# Fitting a helical minibinder to a C-type cytochrome

How do you get a small, highly charged protein to settle on a surface that mixes exposed hydrocarbon with polar groups? Covering the first is favorable, but stripping water from the second has a price. That is the problem at this helix-and-loop site on a C-type cytochrome from a Deltaproteobacteria bacterium. All structures and outcomes here are model predictions, so experiments might tell a different story.

Target sequence: MRRIAALWLAPVLLWGASLALNAGAADADPAKGKQIYEIYCQTCHGPTGDGQGPVGKSLQPPPRDFTAGDFKFGGTNQDIFDVITNGAAVKGGSPLMAPWGAVIPEADRWALVKYIRSLKK

Starting binder, 69 residues: QEEDEDDEDFAELYKLLVELAPLKRKGKKNEKFSQIVEKVRTKMKKLSKRNGDDKYFKSLKKIFRRILQ

Computed backbone of the complex, before any changes:
Amino acid sequence: MRRIAALWLAPVLLWGASLALNAGAADADPAKGKQIYEIYCQTCHGPTGDGQGPVGKSLQPPPRDFTAGDFKFGGTNQDIFDVITNGAAVKGGSPLMAPWGAVIPEADRWALVKYIRSLKK
Amino acid sequence: QEEDEDDEDFAELYKLLVELAPLKRKGKKNEKFSQIVEKVRTKMKKLSKRNGDDKYFKSLKKIFRRILQ
């Protein structure tokens, strides 16, 4: 006499307000950061971040060597994020490190920061 | 000789893209944006003859696509 299974297996809300998770560097996905780096940064900064990418070799001044961990415009996560967003020229650096804020989404810039910091030897 | 010319062309393409990227906020109808887009297309056409499968060239092409989106 117990032939009726409970039909109440409806999936919980598929569409709800996705909570805006904290999208700062602490929550950033390093694998996403690597993908973004390969698109925008590797050609100049090199696959290892040593500043020896194929374009970077011909630039003056040469690109920053991330493996040294010596960030000229400040080494906090926010400092690195600001250089990616606004470029280096606003801090007296090379205009060839251009502002990427109009092109790279904010969450991807934070993922990029996390990845760049991981290149320090 | 040809490697040196390609390296110079890669650097010029990169410089065009870094000039173009911040102009995205001005829109695709901006005159300077349009002028640089045409320079990028010309340089990419030249480089693609020998560099179509080069991973760095592919990266520069992806940058261009994302600027145009």

Each round mutates the best binder so far, which I call the reference. Residues belong to the binder unless labelled as the target's.

## 1. Phe10→Leu

When you put Phe10→Leu into the binder, predicted affinity rises. Both side chains, on helix 1, only graze target Val55, but over on helix 3, Leu60 now meets target Thr43. The smaller residue may let the binder seat a little differently. This becomes the reference.

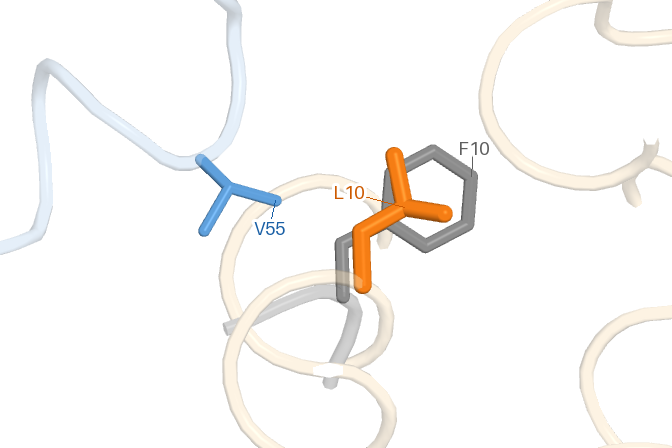
Phe10→Leu beside target Val55, with the old side chain gray, the new one orange and target residues blue. Only one of the repeated predictions is pictured each time, with dashes for its possible hydrogen bonds; the discussion ignores those that don't recur across predictions.

## 2. Ile63→Phe

The effect of Ile63→Phe is a sharp reduction in modelled target engagement. Ile63, on helix 3, nestles against target Ile39, Tyr40 and Trp100, whereas the variant has no reliable placement. A flat ring probably fits this hydrophobic cluster less well than a branched chain. Ile63 stays.

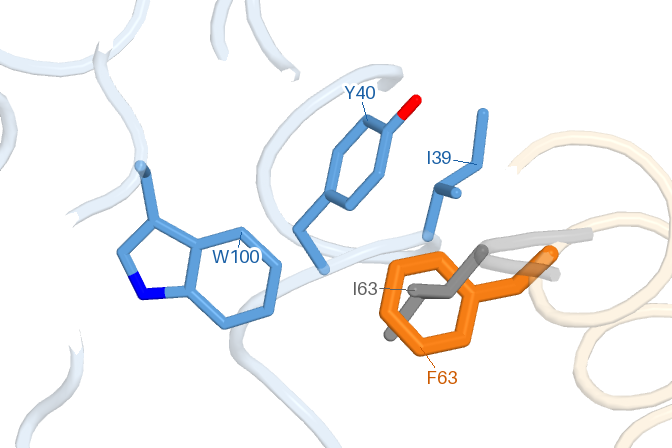
Ile63→Phe with target Ile39, Tyr40 and Trp100.

## 3. Leu10→Met + Arg25→Phe

The outcome of Leu10→Met + Arg25→Phe is a large loss of predicted binding. Met10 reaches target Pro54, and Phe25, further along helix 1, adds target Val103 to arginine's contact with target Ala102. However, Ala21 leaves target Trp100 and Ile67 leaves target Val103. The new packing may displace more useful packing, and neither mutation is kept.

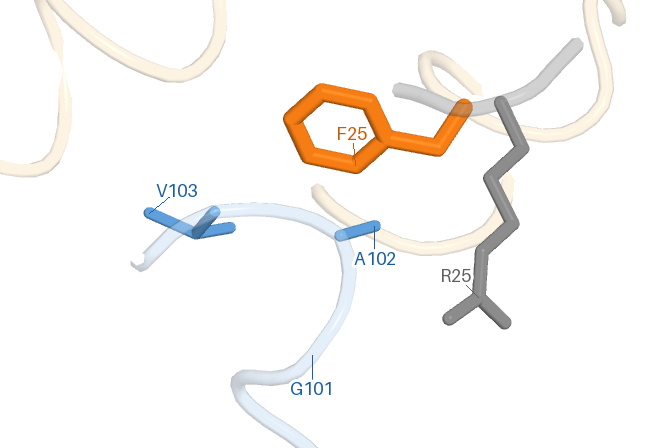
Arg25→Phe near target Gly101, Ala102 and Val103.

## 4. Tyr14→Phe + Ser34→Asp

With Tyr14→Phe + Ser34→Asp, the binder is predicted to bind far less tightly, and its position becomes uncertain. Tyr14, on helix 1, rests against target Cys44 and hydrogen-bonds to the backbone of target Leu96. Phenylalanine lacks the hydroxyl for that bond. Ser34 has no lasting target contact, but aspartate could unsettle helix 2, where it sits. The two effects cannot be separated here, and both mutations are dropped.

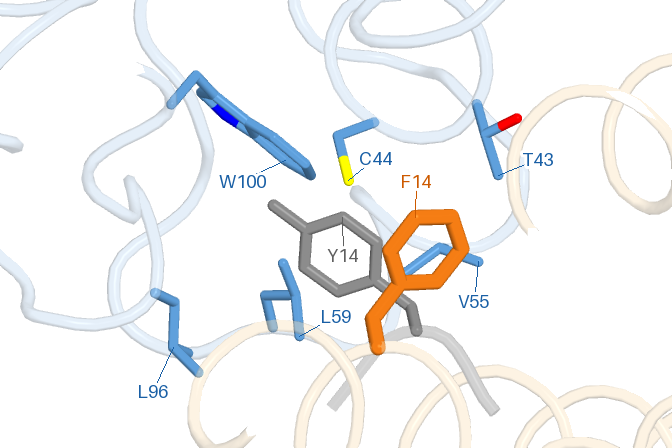
Tyr14→Phe overlaid on the reference pose, near target Cys44, Val55 and Leu96.

## 5. Lys62→Arg + Ile67→Lys

When you introduce Lys62→Arg + Ile67→Lys, computed affinity falls steeply. These helix 3 positions normally cover target Ile39 and Val103, respectively, but the variant cannot be placed with confidence. Arginine preserves the charge at 62, so I would first suspect the new charge facing a valine, though it is not tested alone. The reference stands.

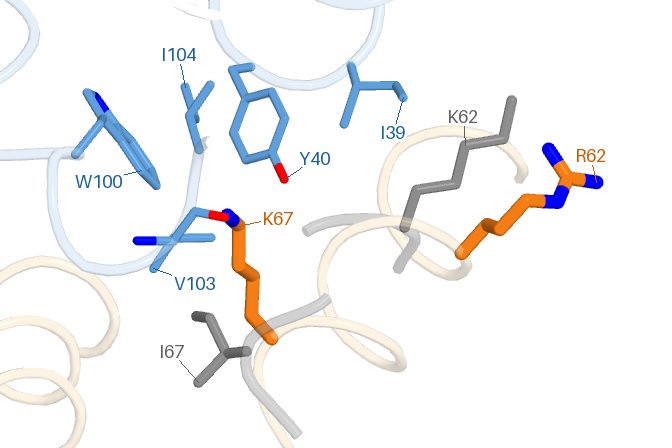
Lys62→Arg + Ile67→Lys overlaid on the reference pose, near target Ile39, Tyr40 and Val103.

## 6. Tyr56→Asp + Arg66→Lys

Tyr56→Asp + Arg66→Lys leaves predicted engagement far below the reference. Tyr56, on helix 3, spans target Gln42, Thr43 and Pro54, while the short aspartate retains only the proline. Ser59 and Leu60 lose their target contacts too. Lys66 sits closer to target Ile39 and Tyr40 than arginine does, and helix 1 gains some packing, but apparently not enough. Neither mutation is kept.

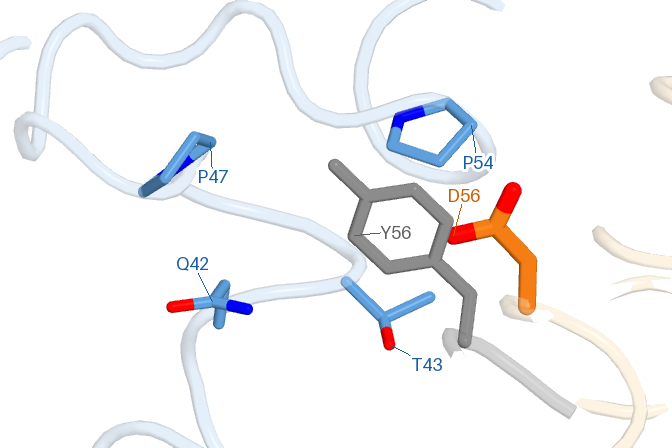
Tyr56→Asp with target Gln42, Thr43, Pro47 and Pro54.

## 7. Ser59→Lys + Leu60→Asn

The result of Ser59→Lys + Leu60→Asn is a major loss of modelled binding, with no dependable bound structure. In the reference, Ser59 hydrogen-bonds to the backbone of target Glu38 and touches target Ile39, while Leu60 covers target Thr43. Lysine could crowd this close approach, or asparagine could weaken nonpolar packing. Both are discarded.

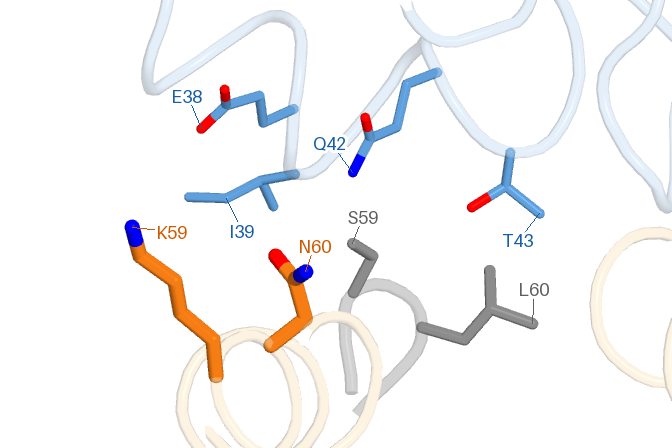
Ser59→Lys + Leu60→Asn overlaid on the reference pose, with target Glu38, Ile39, Gln42 and Thr43.

## 8. Ile63→Trp

With Ile63→Trp, the binder is expected to hold the target less tightly. The indole keeps target Tyr40 and Trp100 but trades target Ile39 for Val103. Meanwhile Lys15, Ala21 and Ile67 lose their packing, as though the ring props the interface open. The smaller phenylalanine fares worse still, so bulk cannot be the whole explanation. Ile63 stays.

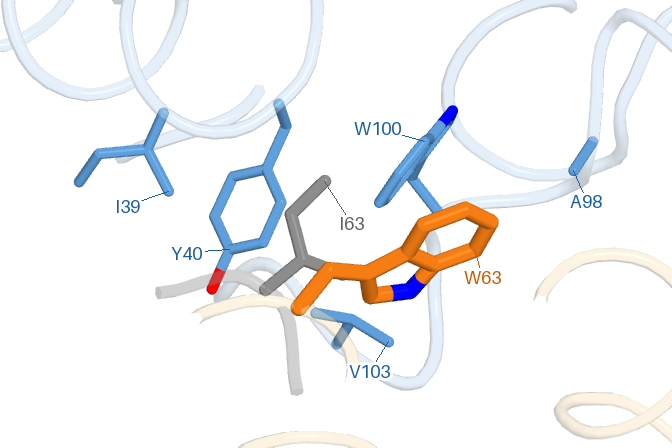
Ile63→Trp among target Ile39, Tyr40, Trp100 and Val103.

## 9. Pro22→Thr + Ile67→Leu

Put Pro22→Thr + Ile67→Leu into the binder and predicted affinity rises. Leu67 preserves the hydrophobic contact with target Val103. Thr22 has less contact with target Pro99 than proline does, but Arg25 now lies against that residue and hydrogen-bonds to target Asn86. Removing a proline may let the end of helix 1 adjust, although either mutation could be responsible. Both enter the reference.

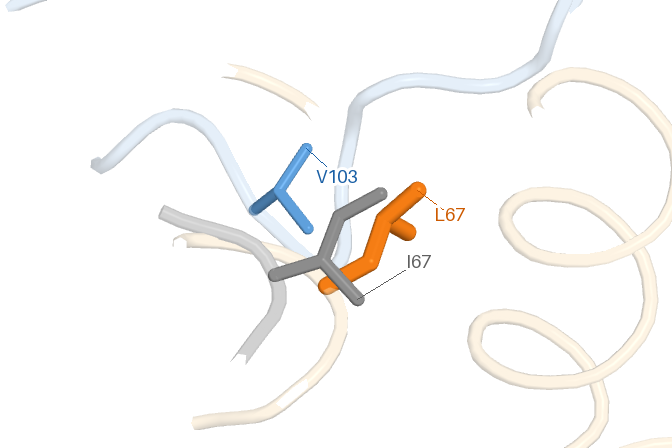
Ile67→Leu beside target Val103.

## 10. Tyr56→Pro + Leu67→Ser

The effect of Tyr56→Pro + Leu67→Ser is greatly reduced computed engagement. Pro56 keeps target Pro54 but gives up target Gln42 and Thr43, and Ser67 only brushes target Val103. Helix 1 both gains and loses contacts. Shrinking side chains toward both ends of helix 3 plausibly uncovers too much surface. The reference is unchanged.

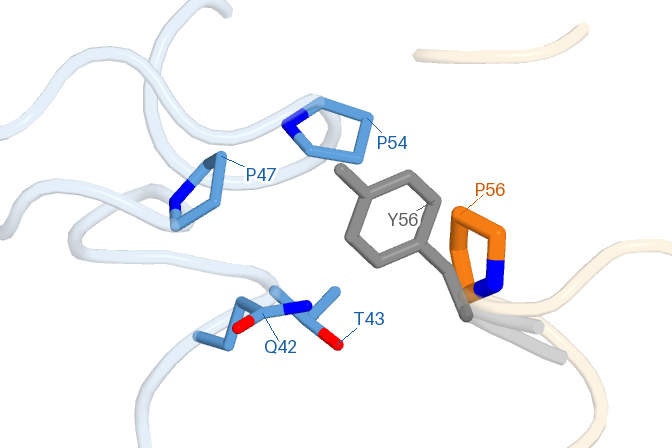
Tyr56→Pro with target Gln42, Thr43, Pro47 and Pro54.

## 11. Thr22→Pro + Tyr56→Asp

The outcome of Thr22→Pro + Tyr56→Asp is a heavy loss of predicted binding. Pro22 regains target Pro99, and Asp56 hydrogen-bonds to target Thr43 but misses target Gln42. Ala11 and Ala21 also slip off target Val55 and Trp100. A hydrogen bond seems a poor trade for tyrosine's broad ring, though the restored proline may contribute. Neither mutation is kept.

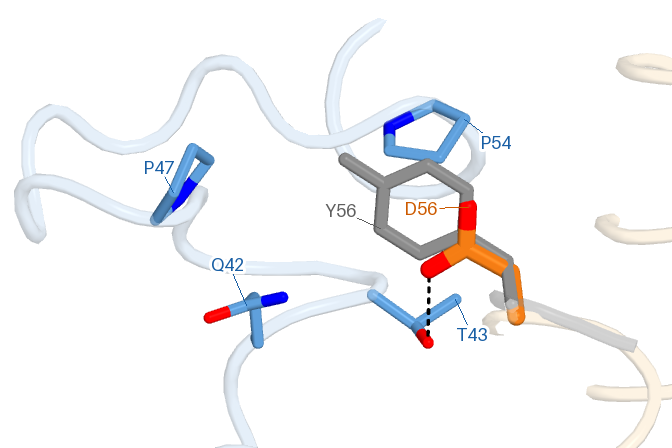
Tyr56→Asp facing target Gln42, Thr43, Pro47 and Pro54.

## 12. Asp7→Asn + Lys24→Tyr

With Asp7→Asn + Lys24→Tyr, the binder is modelled as binding less tightly. Early in helix 1, Asn7 firms up a glancing contact with target Pro54. At the far end, Tyr24 touches target Ala102 and Val103, just as lysine does. These contacts do not explain the decline, and the pair is dropped.

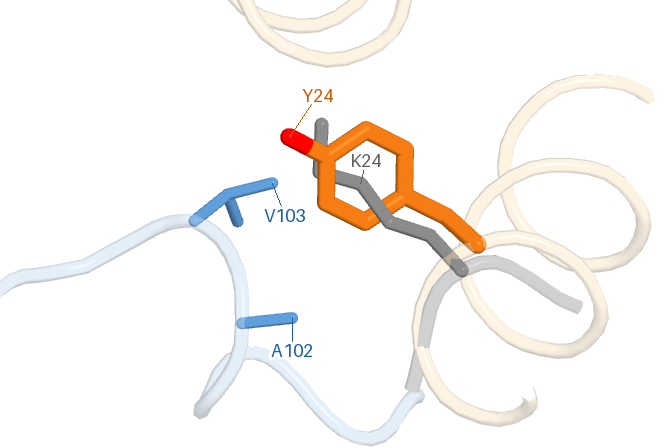
Lys24→Tyr beside target Ala102 and Val103.

## 13. Gly52→Ala + Ser59→Ala

When you make Gly52→Ala + Ser59→Ala, predicted affinity holds about level. Loop position 52 has no persistent target contact either way. Ala59 loses the hydrogen bond to the backbone of target Glu38 but still meets target Ile39, suggesting that smallness matters more here than the hydroxyl. The reference stays.

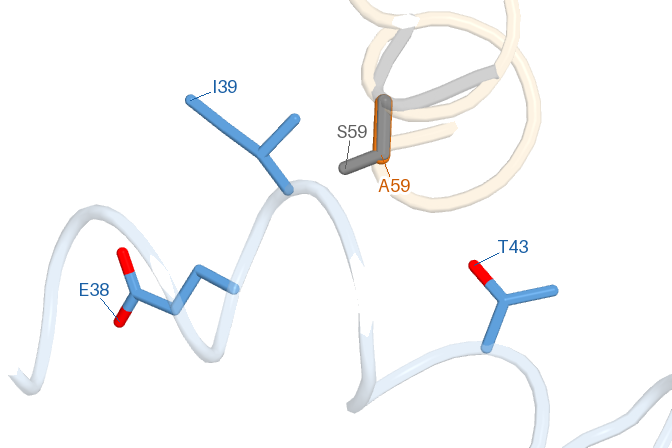
Ser59→Ala with target Glu38, Ile39 and Thr43.

## 14. Ala11→Gly + Tyr14→Phe

Ala11→Gly + Tyr14→Phe leaves modelled engagement comparable to the reference. Both positions loosen their hold on target Val55, and Phe14 keeps target Cys44 without bonding to target Leu96. That bond therefore looks dispensable here, which shifts suspicion in round 4 toward Ser34→Asp, although the background differs. Neither mutation is adopted.

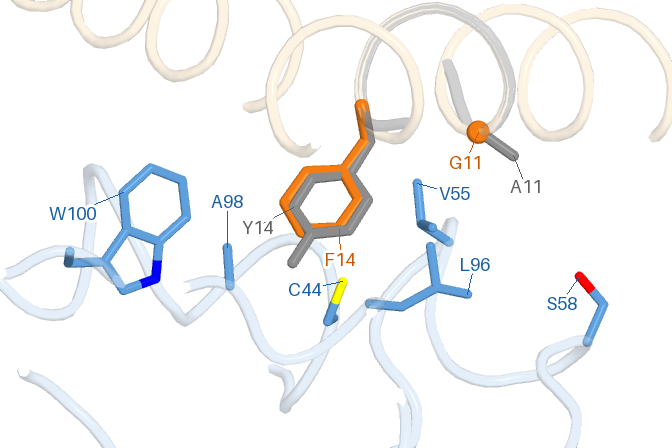
Ala11→Gly + Tyr14→Phe near target Cys44, Val55 and Leu96.

## 15. Ile63→Thr

The result of Ile63→Thr is a loss of computed binding. Threonine keeps target Tyr40 and Trp100 but replaces packing against target Ile39 with a hydrogen bond to its backbone. Tyr56, Ser59 and Arg66 also pick up contacts. Those additions apparently cannot replace isoleucine's nonpolar fit, so Ile63 remains.

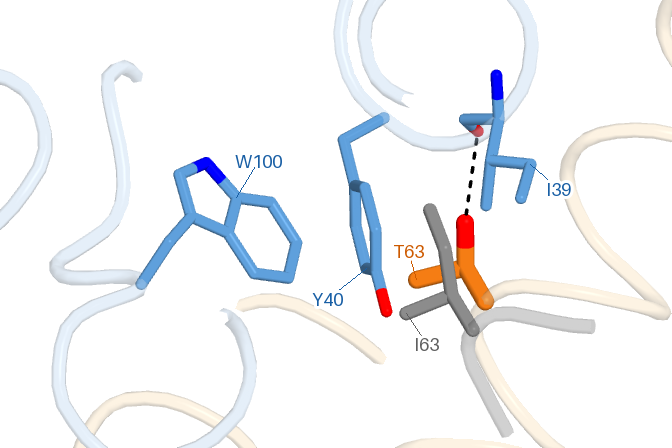
Ile63→Thr with target Ile39, Tyr40 and Trp100.

## 16. Asp7→Asn + Ala11→Leu

With Asp7→Asn + Ala11→Leu, the binder is predicted to bind more tightly. Asn7 again settles against target Pro54. Leu11 offers target Val55 more hydrocarbon than alanine does, while Tyr14 shifts its packing from that valine to target Leu96. Leucine is the tempting explanation, given round 12, but neither mutation is tested alone. Both are carried forward.

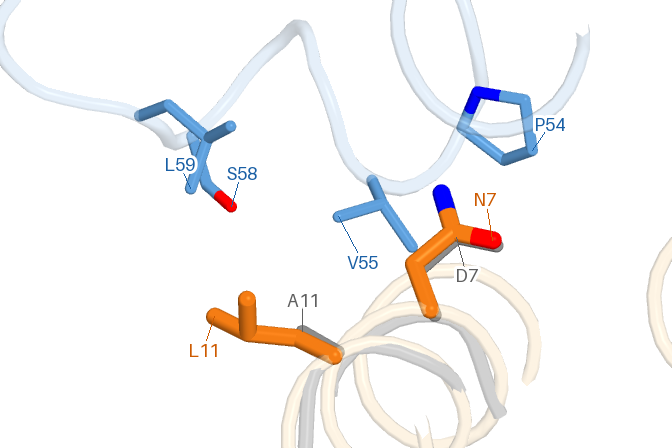
Asp7→Asn + Ala11→Leu with target Pro54, Val55, Ser58 and Leu59.

## 17. Asp53→Lys + Arg66→Ala

When you add Asp53→Lys + Arg66→Ala, expected affinity is essentially unchanged. Loop position 53 makes no stable target contact with either charge. Arg66 only skims target Ile36, Ile39, Tyr40 and Val103, so trimming it probably costs little, and both Ala66 and Lys24 now rest against that valine. The reference is retained.

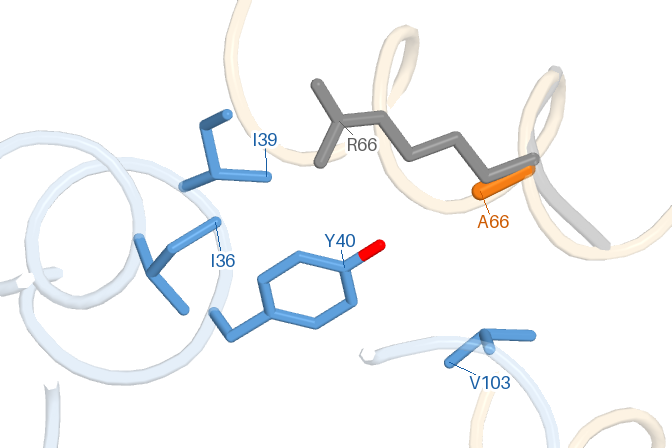
Arg66→Ala near target Ile36, Ile39, Tyr40 and Val103.

## What this target wants

The best design is the one from round 16, carrying Asp7→Asn + Phe10→Leu + Ala11→Leu + Pro22→Thr + Ile67→Leu. Its predicted binding is far better than the starting binder's, and its interface is modelled with confidence.

Final binder: QEEDEDNEDLLELYKLLVELATLKRKGKKNEKFSQIVEKVRTKMKKLSKRNGDDKYFKSLKKIFRRLLQ

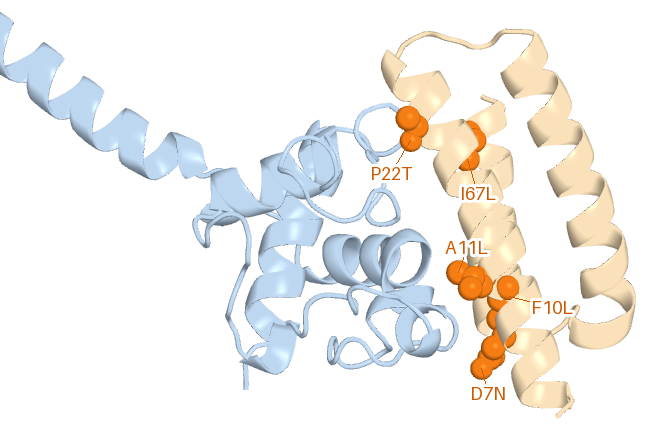
The whole final complex, with the target pale blue, the binder pale orange and side chains that differ from the start as orange spheres.

On helix 1, the predictions favor uncharged side chains over target Pro54 and Val55, here Asn7, Leu10 and Leu11. Position 14 presents an aromatic ring to target Cys44, and its hydroxyl can be optional. Lys15, Val18, Ala21 and Lys24 follow the target loop from Leu96 to Ala102, while Arg25 hydrogen-bonds to target Asn86.

On helix 3, they favor a broad tyrosine at 56, a small residue at 59 and an aliphatic one at 67, facing target Val103. The clearest preference is for isoleucine at 63, against target Ile39, Tyr40 and Trp100.

The predictions argue against aromatic rings or threonine at 63. With less certainty, since these mutations come in pairs, they also disfavor shortening 56, combining lysine at 59 with asparagine at 60, making 67 polar, and placing aromatics at 24 or 25. Overall, they favor well-fitted nonpolar packing over hydrogen bonds gained at its expense.